User: What surface does this antibody Fv cover on its target, a phage tail protein from Enterobacterales?

Target: MNIYFYSASMNQFYPTVLLDAYRANGVLPDDIKPVDDDMALEFLGVPPEGMKRVVGSNGLPTWGMAN

Starting Fv: VH: EVQLVESGGGLVQPGGSLRLSCAASGFTSTSDISNWVRQAPGKGLEWVGEILSTSEIETTHYAESVKGRFTISRDDSKNSLYLQMNSLKTEDTAVYYCARYYYVLDPETGRFISFFPWGQGTTVTVSS VL: DIVMTQTPLSLSVTPGQPASISCKSSQSLLFNDGNTLFNWVLQKPGQSPQRLIYEVSNRDSGVPDRFSGSGSGTDFTLKISRVEAEDVGVYYCMQMLLRPTFGQGTKLEIK

In silico complex, binder last:
Amino acid sequence: MNIYFYSASMNQFYPTVLLDAYRANGVLPDDIKPVDDDMALEFLGVPPEGMKRVVGSNGLPTWGMAN
Amino acid sequence: EVQLVESGGGLVQPGGSLRLSCAASGFTSTSDISNWVRQAPGKGLEWVGEILSTSEIETTHYAESVKGRFTISRDDSKNSLYLQMNSLKTEDTAVYYCARYYYVLDPETGRFISFFPWGQGTTVTVSS
Amino acid sequence: DIVMTQTPLSLSVTPGQPASISCKSSQSLLFNDGNTLFNWVLQKPGQSPQRLIYEVSNRDSGVPDRFSGSGSGTDFTLKISRVEAEDVGVYYCMQMLLRPTFGQGTKLEIK
């Protein structure tokens, strides 16, 4: 809790150290939430074959099918 | 230009405690990652821990080798970073550096420019 | 933690000759904005460490253009086109995607 926040609406991670700058520039989503380093490490990484990062039902990242 | 100066190093017995300070000058950013990094004699660099600070967030992280024994704090009124070291072991013998990672927005390009100044280090010796 | 592995650990170079240092990370250092959060740090004899190259290939201010960084994903290289006496020291690779970790260091000497 931690180096990154995650936005479900953008499906993107945001560095905690830049949050004030993103907010000042009007580009910070309203739905950011902190994520564990292990979660960030996994879902910033290479997807499993045939998959991509998608938003899970809990609003956190997960792997889904990449059609 | 940011300058960092560590102090508080010295000789201490195993099981003892020591507090290191890192005074900053020229620092203008309100958000940064402030690090402690150590170097045992003749060895490489080892990250010890960090305090990540924004206007609303302050969080600390530690290397496994120091968790529960070391505490990082900051005092913005003194523009200082601290490392409280308890239950010291001989393997904690090292030069301790502070290093602060911060960004500045370049108004011409809209890109963030990062800076990562290091201090000169302060020596901690843990010996019987 | 992300493990950084440098090779070689020691390098002895005749002045004017090139040098090359490799670093591999245990996972990709690519962030979702397209930046790769990988740095080179130099510690000259008797001095504190200083950042040399950031985000793979960008030289810090005052770093001569004989230094170049390259790589992507998990494989990174620092090259010195013509080694000079002032280049002696220990070179560390470093990642900043998560909690910072360092390679073991490569000691560069003049022979």
């Amino acid at each position: 809790m931690n180096i990154y926040f995650y936005s479900a609406s953008m499906n993107q991670f945001y560095p905690t150290v830049l949050l004030d700058a993103y907010r000042a520039n009007g580009v910070l989503p309203d739905d950011i939430k902190p994520v564990d380093d292990d979660m960030a490490l996994e879902f910033l990484g290479v997807p499993p074959e045939g998959m991509k990062r998608v938003v899970g039902s809990n609003g956190l990242p997960t792997w889904g099918m990449a059609n | 230009e940011v300058q960092l100066v560590e102090s508080g190093g010295g000789l201490v017995q195993p099981g003892g405690s020591l507090r290191l300070s890192c005074a900053a000058s020229g620092f203008t950013s309100t958000s940064d990652i402030s690090n402690w990094v150590r170097q045992a004699p003749g060895k490489g660099l080892e990250w010890v821990g960090e305090i990540l600070s924004t206007s609303e967030i302050e969080t600390t992280h530690y290397a496994e080798s120091v968790k529960g024994r070391f505490t990082i704090s900051r005092d913005d009124s003194k523009n200082s970073l601290y490392l409280q070291m308890n239950s010291l072991k001989t393997e904690d013998t090292a030069v301790y550096y502070c290093a602060r990672y911060y960004y500045v927005l370049d108004p011409e390009t809209g890109r963030f420019i990062s800076f990562f100044p290091w201090g000169q280090g302060t020596t901690v010796t843990v010996s019987s | 933690d992300i493990v950084m592995t440098q090779t070689p650990l020691s390098l002895s170079v005749t002045p004017g000759q090139p040098a090359s240092i490799s670093c591999k990370s245990s996972q990709s250092l690519l962030f979702n904005d397209g930046n790769t959060l990988f740095n080179w740090v130099l510690q000259k004899p008797g001095q504190s460490p200083q950042r040399l190259i950031y985000e793979v290939s960008n030289r810090d201010s005052g770093v001569p253009d004989r230094f170049s960084g390259s790589g992507s994903g998990t494989d990174f290289t620092l090259k010195i086109s013509r080694v000079e006496a002032e280049d002696v020291g220990v070179y560390y690779c470093m990642q900043m995607l998560l909690r910072p970790t360092f390679g073991q260091g490569t000691k560069l000497e003049i022979k």

Expert: The heavy chain covers the target's N-terminus and the helix running from Thr16 to Arg23. The light chain covers the target's strand residues Tyr4, Phe13 and Pro15 and helical residues Asp37, Leu41 and Leu44. Numbering is sequential along each chain. All structures and effects here are computed predictions, not measurements.

User: Assume heavy-chain E56Y and light-chain L97V are introduced. Is binding predicted to drop?

Expert: Yes, it is predicted to drop sharply. In the starting design, our reference until a variant beats it, heavy-chain Glu56 in CDR-H2 forms a salt bridge with target Arg23, and the backbone of light-chain Leu97 in CDR-L3 hydrogen-bonds to target Tyr4. Tyrosine removes the charge and valine branches closer to the backbone, but the variant cannot be placed reliably, and neither mutation can be singled out.

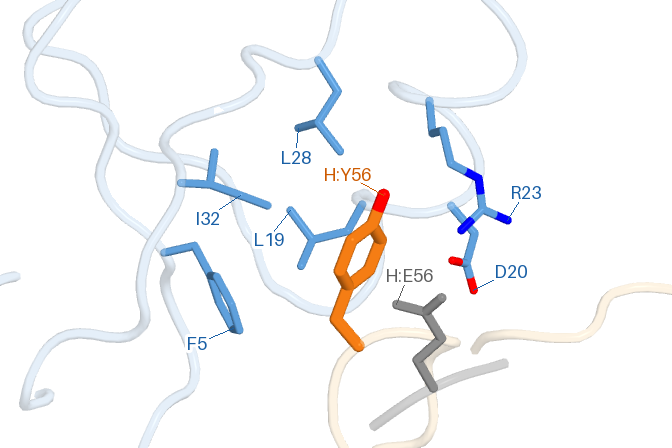
Heavy-chain E56Y, with the old side chain gray, the new one orange and target residues, including Asp20 and Arg23, blue. Each close-up shows one of several predicted models, with close polar atoms joined by dashes; the text goes by what most predictions agree on, which may be fewer bonds.

User: How does heavy-chain I57S fare against the reference?

Expert: It is predicted to fare far worse. Ile57 in CDR-H2 rests against target Phe5 and Thr16, whereas serine leaves no dependable binding mode. A small polar side chain probably cannot replace that hydrophobic packing.

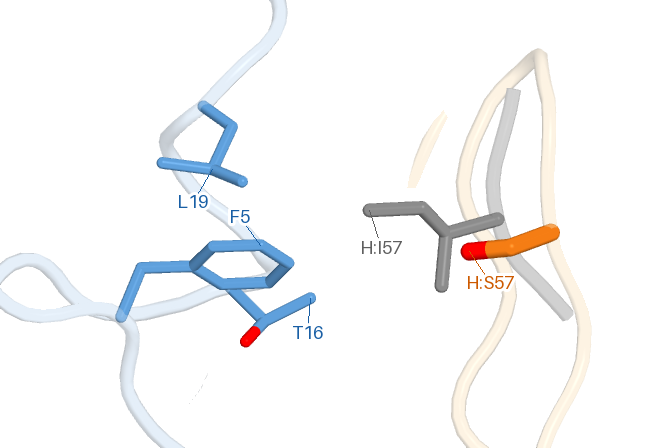
Heavy-chain I57S with target Phe5, Thr16 and Leu19.

User: After heavy-chain I57Y and light-chain L97I, how well does the Fv bind?

Expert: Much less well, the prediction suggests. With no trustworthy placement, it is unclear what becomes of the contacts with target Phe5, Thr16 and Tyr4. Tyrosine may be too bulky where serine seems too small, but the light-chain mutation could also be responsible.

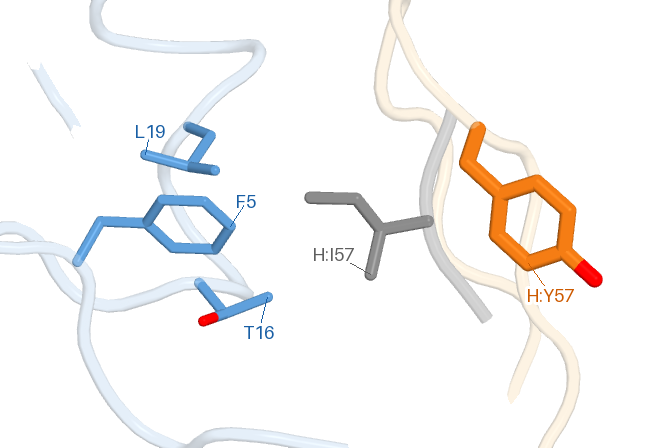
Heavy-chain I57Y with target Phe5, Thr16 and Leu19.

User: How does binding shift, if at all, with heavy-chain L52T?

Expert: Predicted binding shifts downward. Leu52 in CDR-H2 touches target Thr16, and threonine touches both Thr16 and Val17. The added neighbor does not explain the decline, though leucine's larger nonpolar surface may fill the space better.

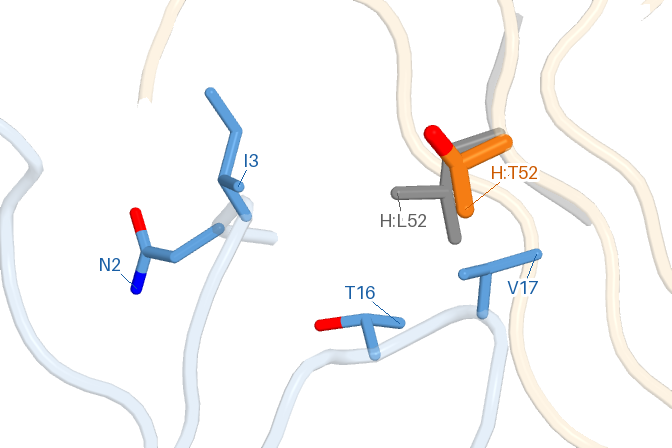
Heavy-chain L52T with target Thr16 and Val17.

User: Does light-chain N32D make a better or a worse binder?

Expert: A better one in the prediction, so it becomes the reference. Asn32 in CDR-L1 lies against target Gln12 and hydrogen-bonds to the backbone of target Phe13. Aspartate keeps that bond and trades the Gln12 contact for a salt bridge with target Arg53.

Adding a complementary charge at nearly the same size plausibly outweighs the losses elsewhere: heavy-chain Thr59's hydrogen bond to target Met1 and light-chain Leu98's contact with target Asp37.

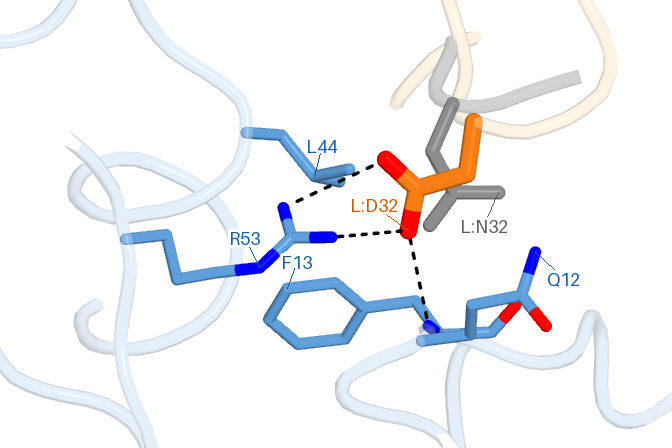
Light-chain N32D with target Gln12, Phe13 and Arg53.

User: Assume light-chain Q27M and F31M are introduced. Is binding predicted to drop?

Expert: Yes, a steep drop is predicted. Both sit in CDR-L1. Met27 still touches target Leu41, but loses glutamine's hydrogen bond to that residue's backbone and its contact with target Gly45. Phe31 nestles among target Tyr4, Phe13, Pro15 and Leu44, while methionine reaches only Pro15 and Leu18. Losing the ring from this aromatic patch is a likely cause, though the mutations are not separated.

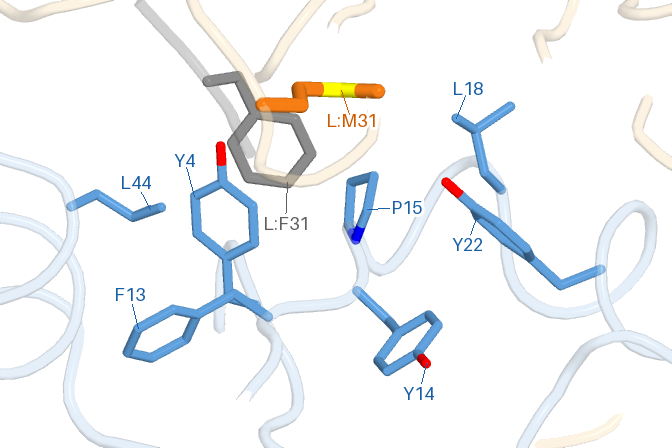
Light-chain F31M with target Tyr4, Phe13, Pro15, Leu18 and Leu44.

User: How does light-chain F31Y fare against the reference?

Expert: It fares far worse in the model. Tyrosine keeps phenylalanine's partners and adds a hydrogen bond to the backbone of target Phe13, so the local contacts do not explain the result. Burying a hydroxyl may cost more than the bond repays. Elsewhere, heavy-chain Phe112 loses touch with target Tyr22.

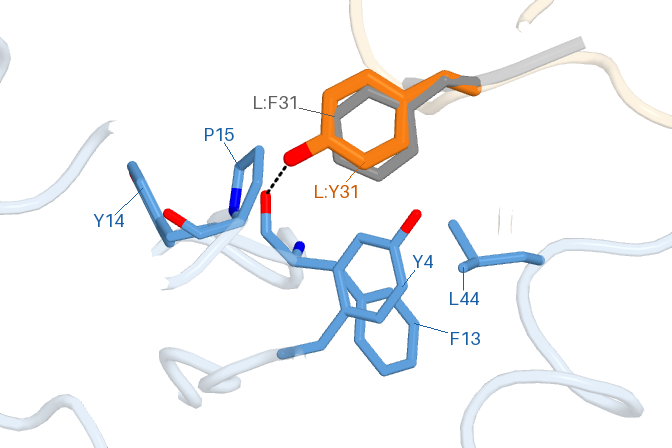
Light-chain F31Y with target Tyr4, Phe13, Pro15 and Leu44.

User: After heavy-chain D32S and light-chain L37I, how well does the Fv bind?

Expert: It is expected to bind about as well as before, and the reference stays. Heavy-chain position 32 in CDR-H1 only grazes target Val17 with either side chain. Light-chain Leu37 in CDR-L1 brushes target Tyr4, and isoleucine makes no lasting contact. Both positions appear peripheral.

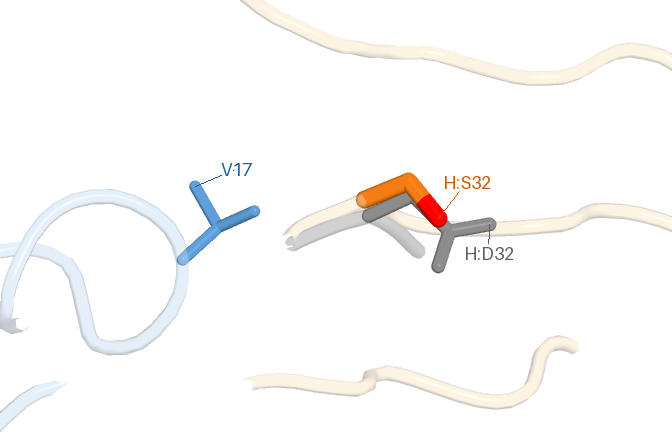
Heavy-chain D32S with target Val17.

User: How does binding shift, if at all, with heavy-chain S31V?

Expert: Computed binding shifts downward. Ser31 in CDR-H1 touches target Val17 and hydrogen-bonds to target Asp20. Valine preserves the packing but has no hydroxyl to offer the carboxylate, which probably accounts for the loss.

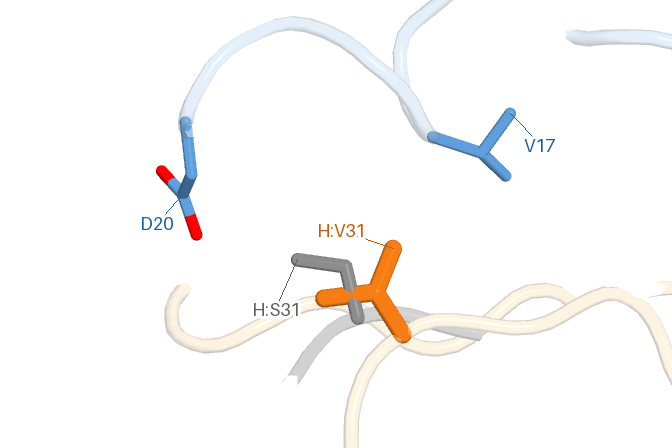
Heavy-chain S31V with target Val17 and Asp20.

User: Do light-chain L97I and R99K make a better or a worse binder?

Expert: A far worse one, by prediction. In the reference's CDR-L3, the Leu97 backbone bonds to target Tyr4, its side chain meets target Leu44, and Arg99 forms a salt bridge with target Asp37. The variant has no convincing docked arrangement. Lysine keeps the charge without arginine's broad hydrogen-bonding group, and isoleucine moves a branch toward the backbone. Either could matter.

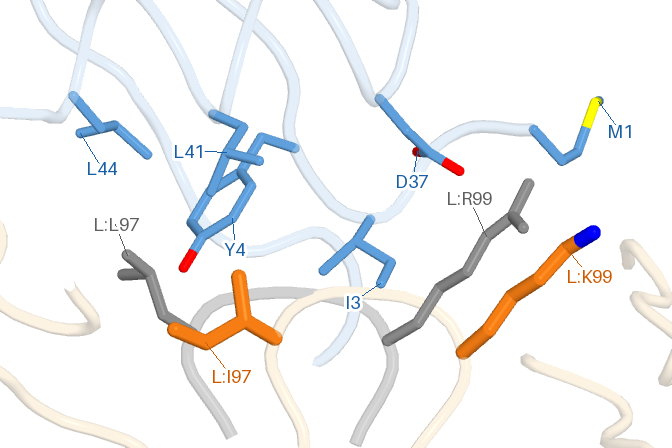
Light-chain L97I and R99K with target Tyr4, Asp37 and Leu44.

User: Assume heavy-chain S31H is introduced. Is binding predicted to drop?

Expert: Yes, it is predicted to drop greatly. Histidine still hydrogen-bonds to target Asp20, but leans on that residue instead of target Val17, which also loses its contact with heavy-chain Tyr103. Taken with the valine result, this suggests the position needs small size as well as a hydrogen-bond donor.

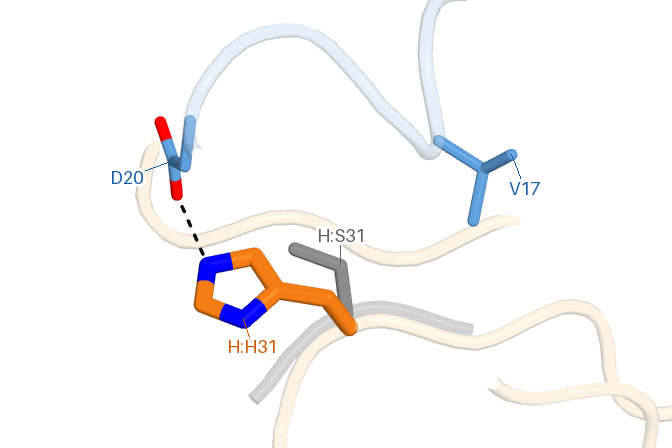
Heavy-chain S31H with target Val17 and Asp20.

User: How does the variant with heavy-chain E58S and light-chain Q27F fare?

Expert: It is predicted to fare better and becomes the reference. Light-chain Phe27 gives up glutamine's hydrogen bond to the target backbone, but lies across target Leu41, Gly45 and now Leu44. Heavy-chain position 58 in CDR-H2 has no persistent target contact before or after. A ring on this nonpolar patch is a plausible explanation, but neither mutation is tested alone.

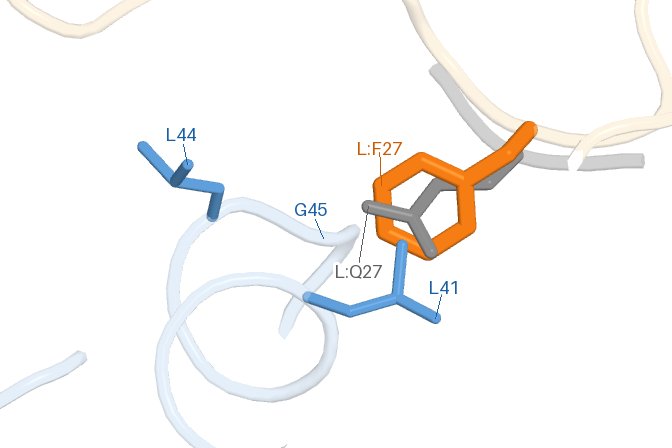
Light-chain Q27F with target Leu41, Leu44 and Gly45.

User: After light-chain L98M, how well does the Fv bind?

Expert: Better than before, as modelled, and the mutation is carried forward. Met98 in CDR-L3 meets target Tyr4, Asp37 and Leu41, just as leucine does in the reference. The contacts leave the gain unexplained, although a flexible, unbranched side chain may fit more comfortably.

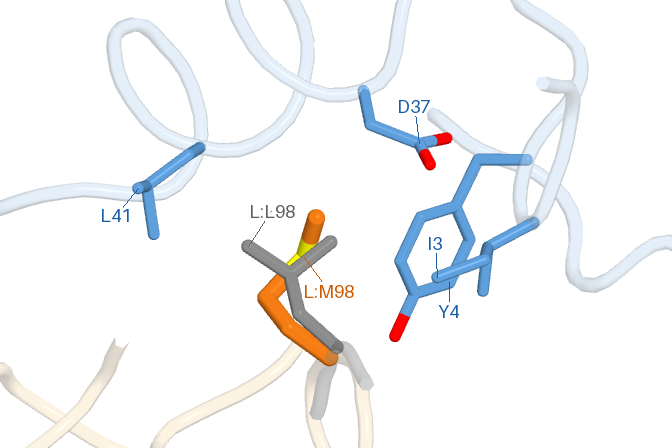
Light-chain L98M with target Tyr4, Asp37 and Leu41.

User: How does binding shift, if at all, with heavy-chain T54H?

Expert: Predicted binding shifts far downward. Thr54 in CDR-H2 sits against target Thr16, whereas histidine reaches target Leu19 and hydrogen-bonds to target Asp20. Meanwhile, heavy-chain Ile57 loses its hold on target Phe5 and Thr16. The larger side chain seems to gain its bond at the expense of the loop's packing.

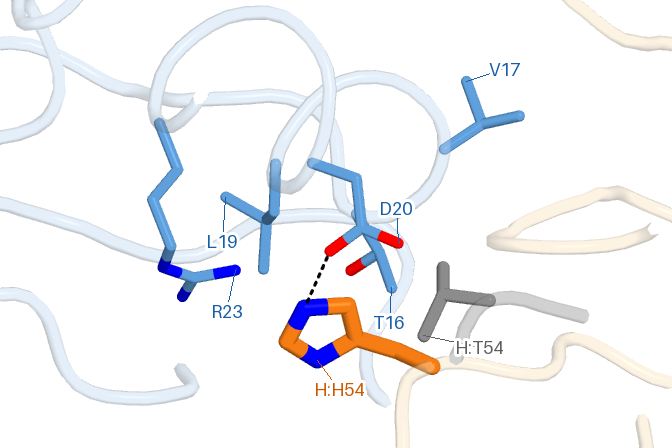
Heavy-chain T54H with target Thr16, Leu19 and Asp20.

User: Do light-chain L30Y and L97I make a better or a worse binder?

Expert: A far worse one is predicted. In the reference, Leu30 in CDR-L1 only skims target Leu44, and the light-chain Leu97 backbone bonds to target Tyr4. The variant's placement is too uncertain to read. Every variant replacing Leu97 shares this problem, which casts suspicion on that change, but each also carries another mutation.

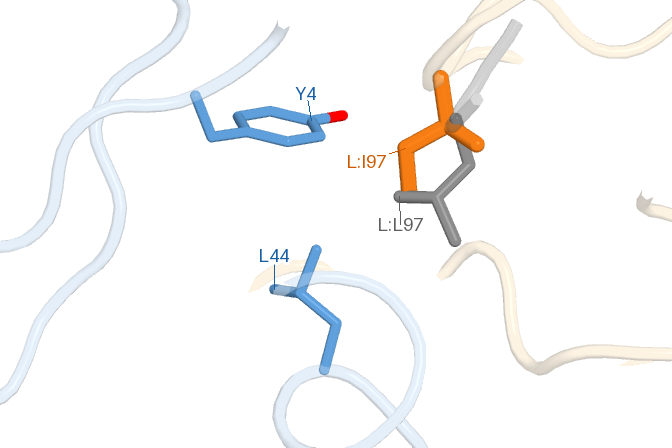
Light-chain L97I, laid onto the reference's pose, with target Tyr4 and Leu44.

User: Which design comes out best overall?

Expert: The one combining heavy-chain E58S with light-chain Q27F, N32D and L98M. It is predicted to bind far better than the start, with a confidently modelled interface.

Its sequence: VH: EVQLVESGGGLVQPGGSLRLSCAASGFTSTSDISNWVRQAPGKGLEWVGEILSTSEISTTHYAESVKGRFTISRDDSKNSLYLQMNSLKTEDTAVYYCARYYYVLDPETGRFISFFPWGQGTTVTVSS VL: DIVMTQTPLSLSVTPGQPASISCKSSFSLLFDDGNTLFNWVLQKPGQSPQRLIYEVSNRDSGVPDRFSGSGSGTDFTLKISRVEAEDVGVYYCMQMLMRPTFGQGTKLEIK

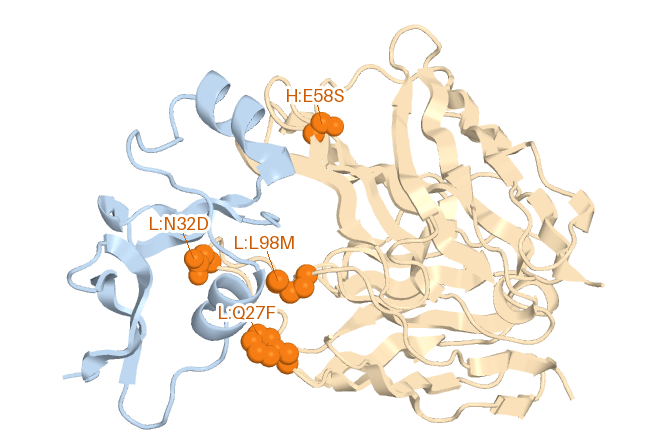
The whole final complex, with the target pale blue, the binder pale orange and side chains that differ from the start as orange spheres.

User: What does this target want from a binder?

Expert: On the light chain, the predictions favor Phe31 in the target's aromatic patch, an aspartate at 32 facing target Arg53, and a flexible methionine at 98. Phe27 beside target Leu41 is favored in combination with heavy-chain Ser58. Light-chain Leu97 and Arg99 seem worth keeping, though the evidence comes from paired mutations.

On the heavy chain, they favor a small donor, Ser31, toward target Asp20, with hydrophobic Leu52 and Ile57 and compact Thr54 around target Thr16. Heavy-chain Ser55, Tyr103 and Phe112 also hold that helix, but are untested.

The predictions argue against histidine's bulk at heavy-chain 31 or 54, small polar replacements at heavy-chain 52 or 57, and a hydroxyl on the ring of light-chain Phe31, even when the change brings a new contact.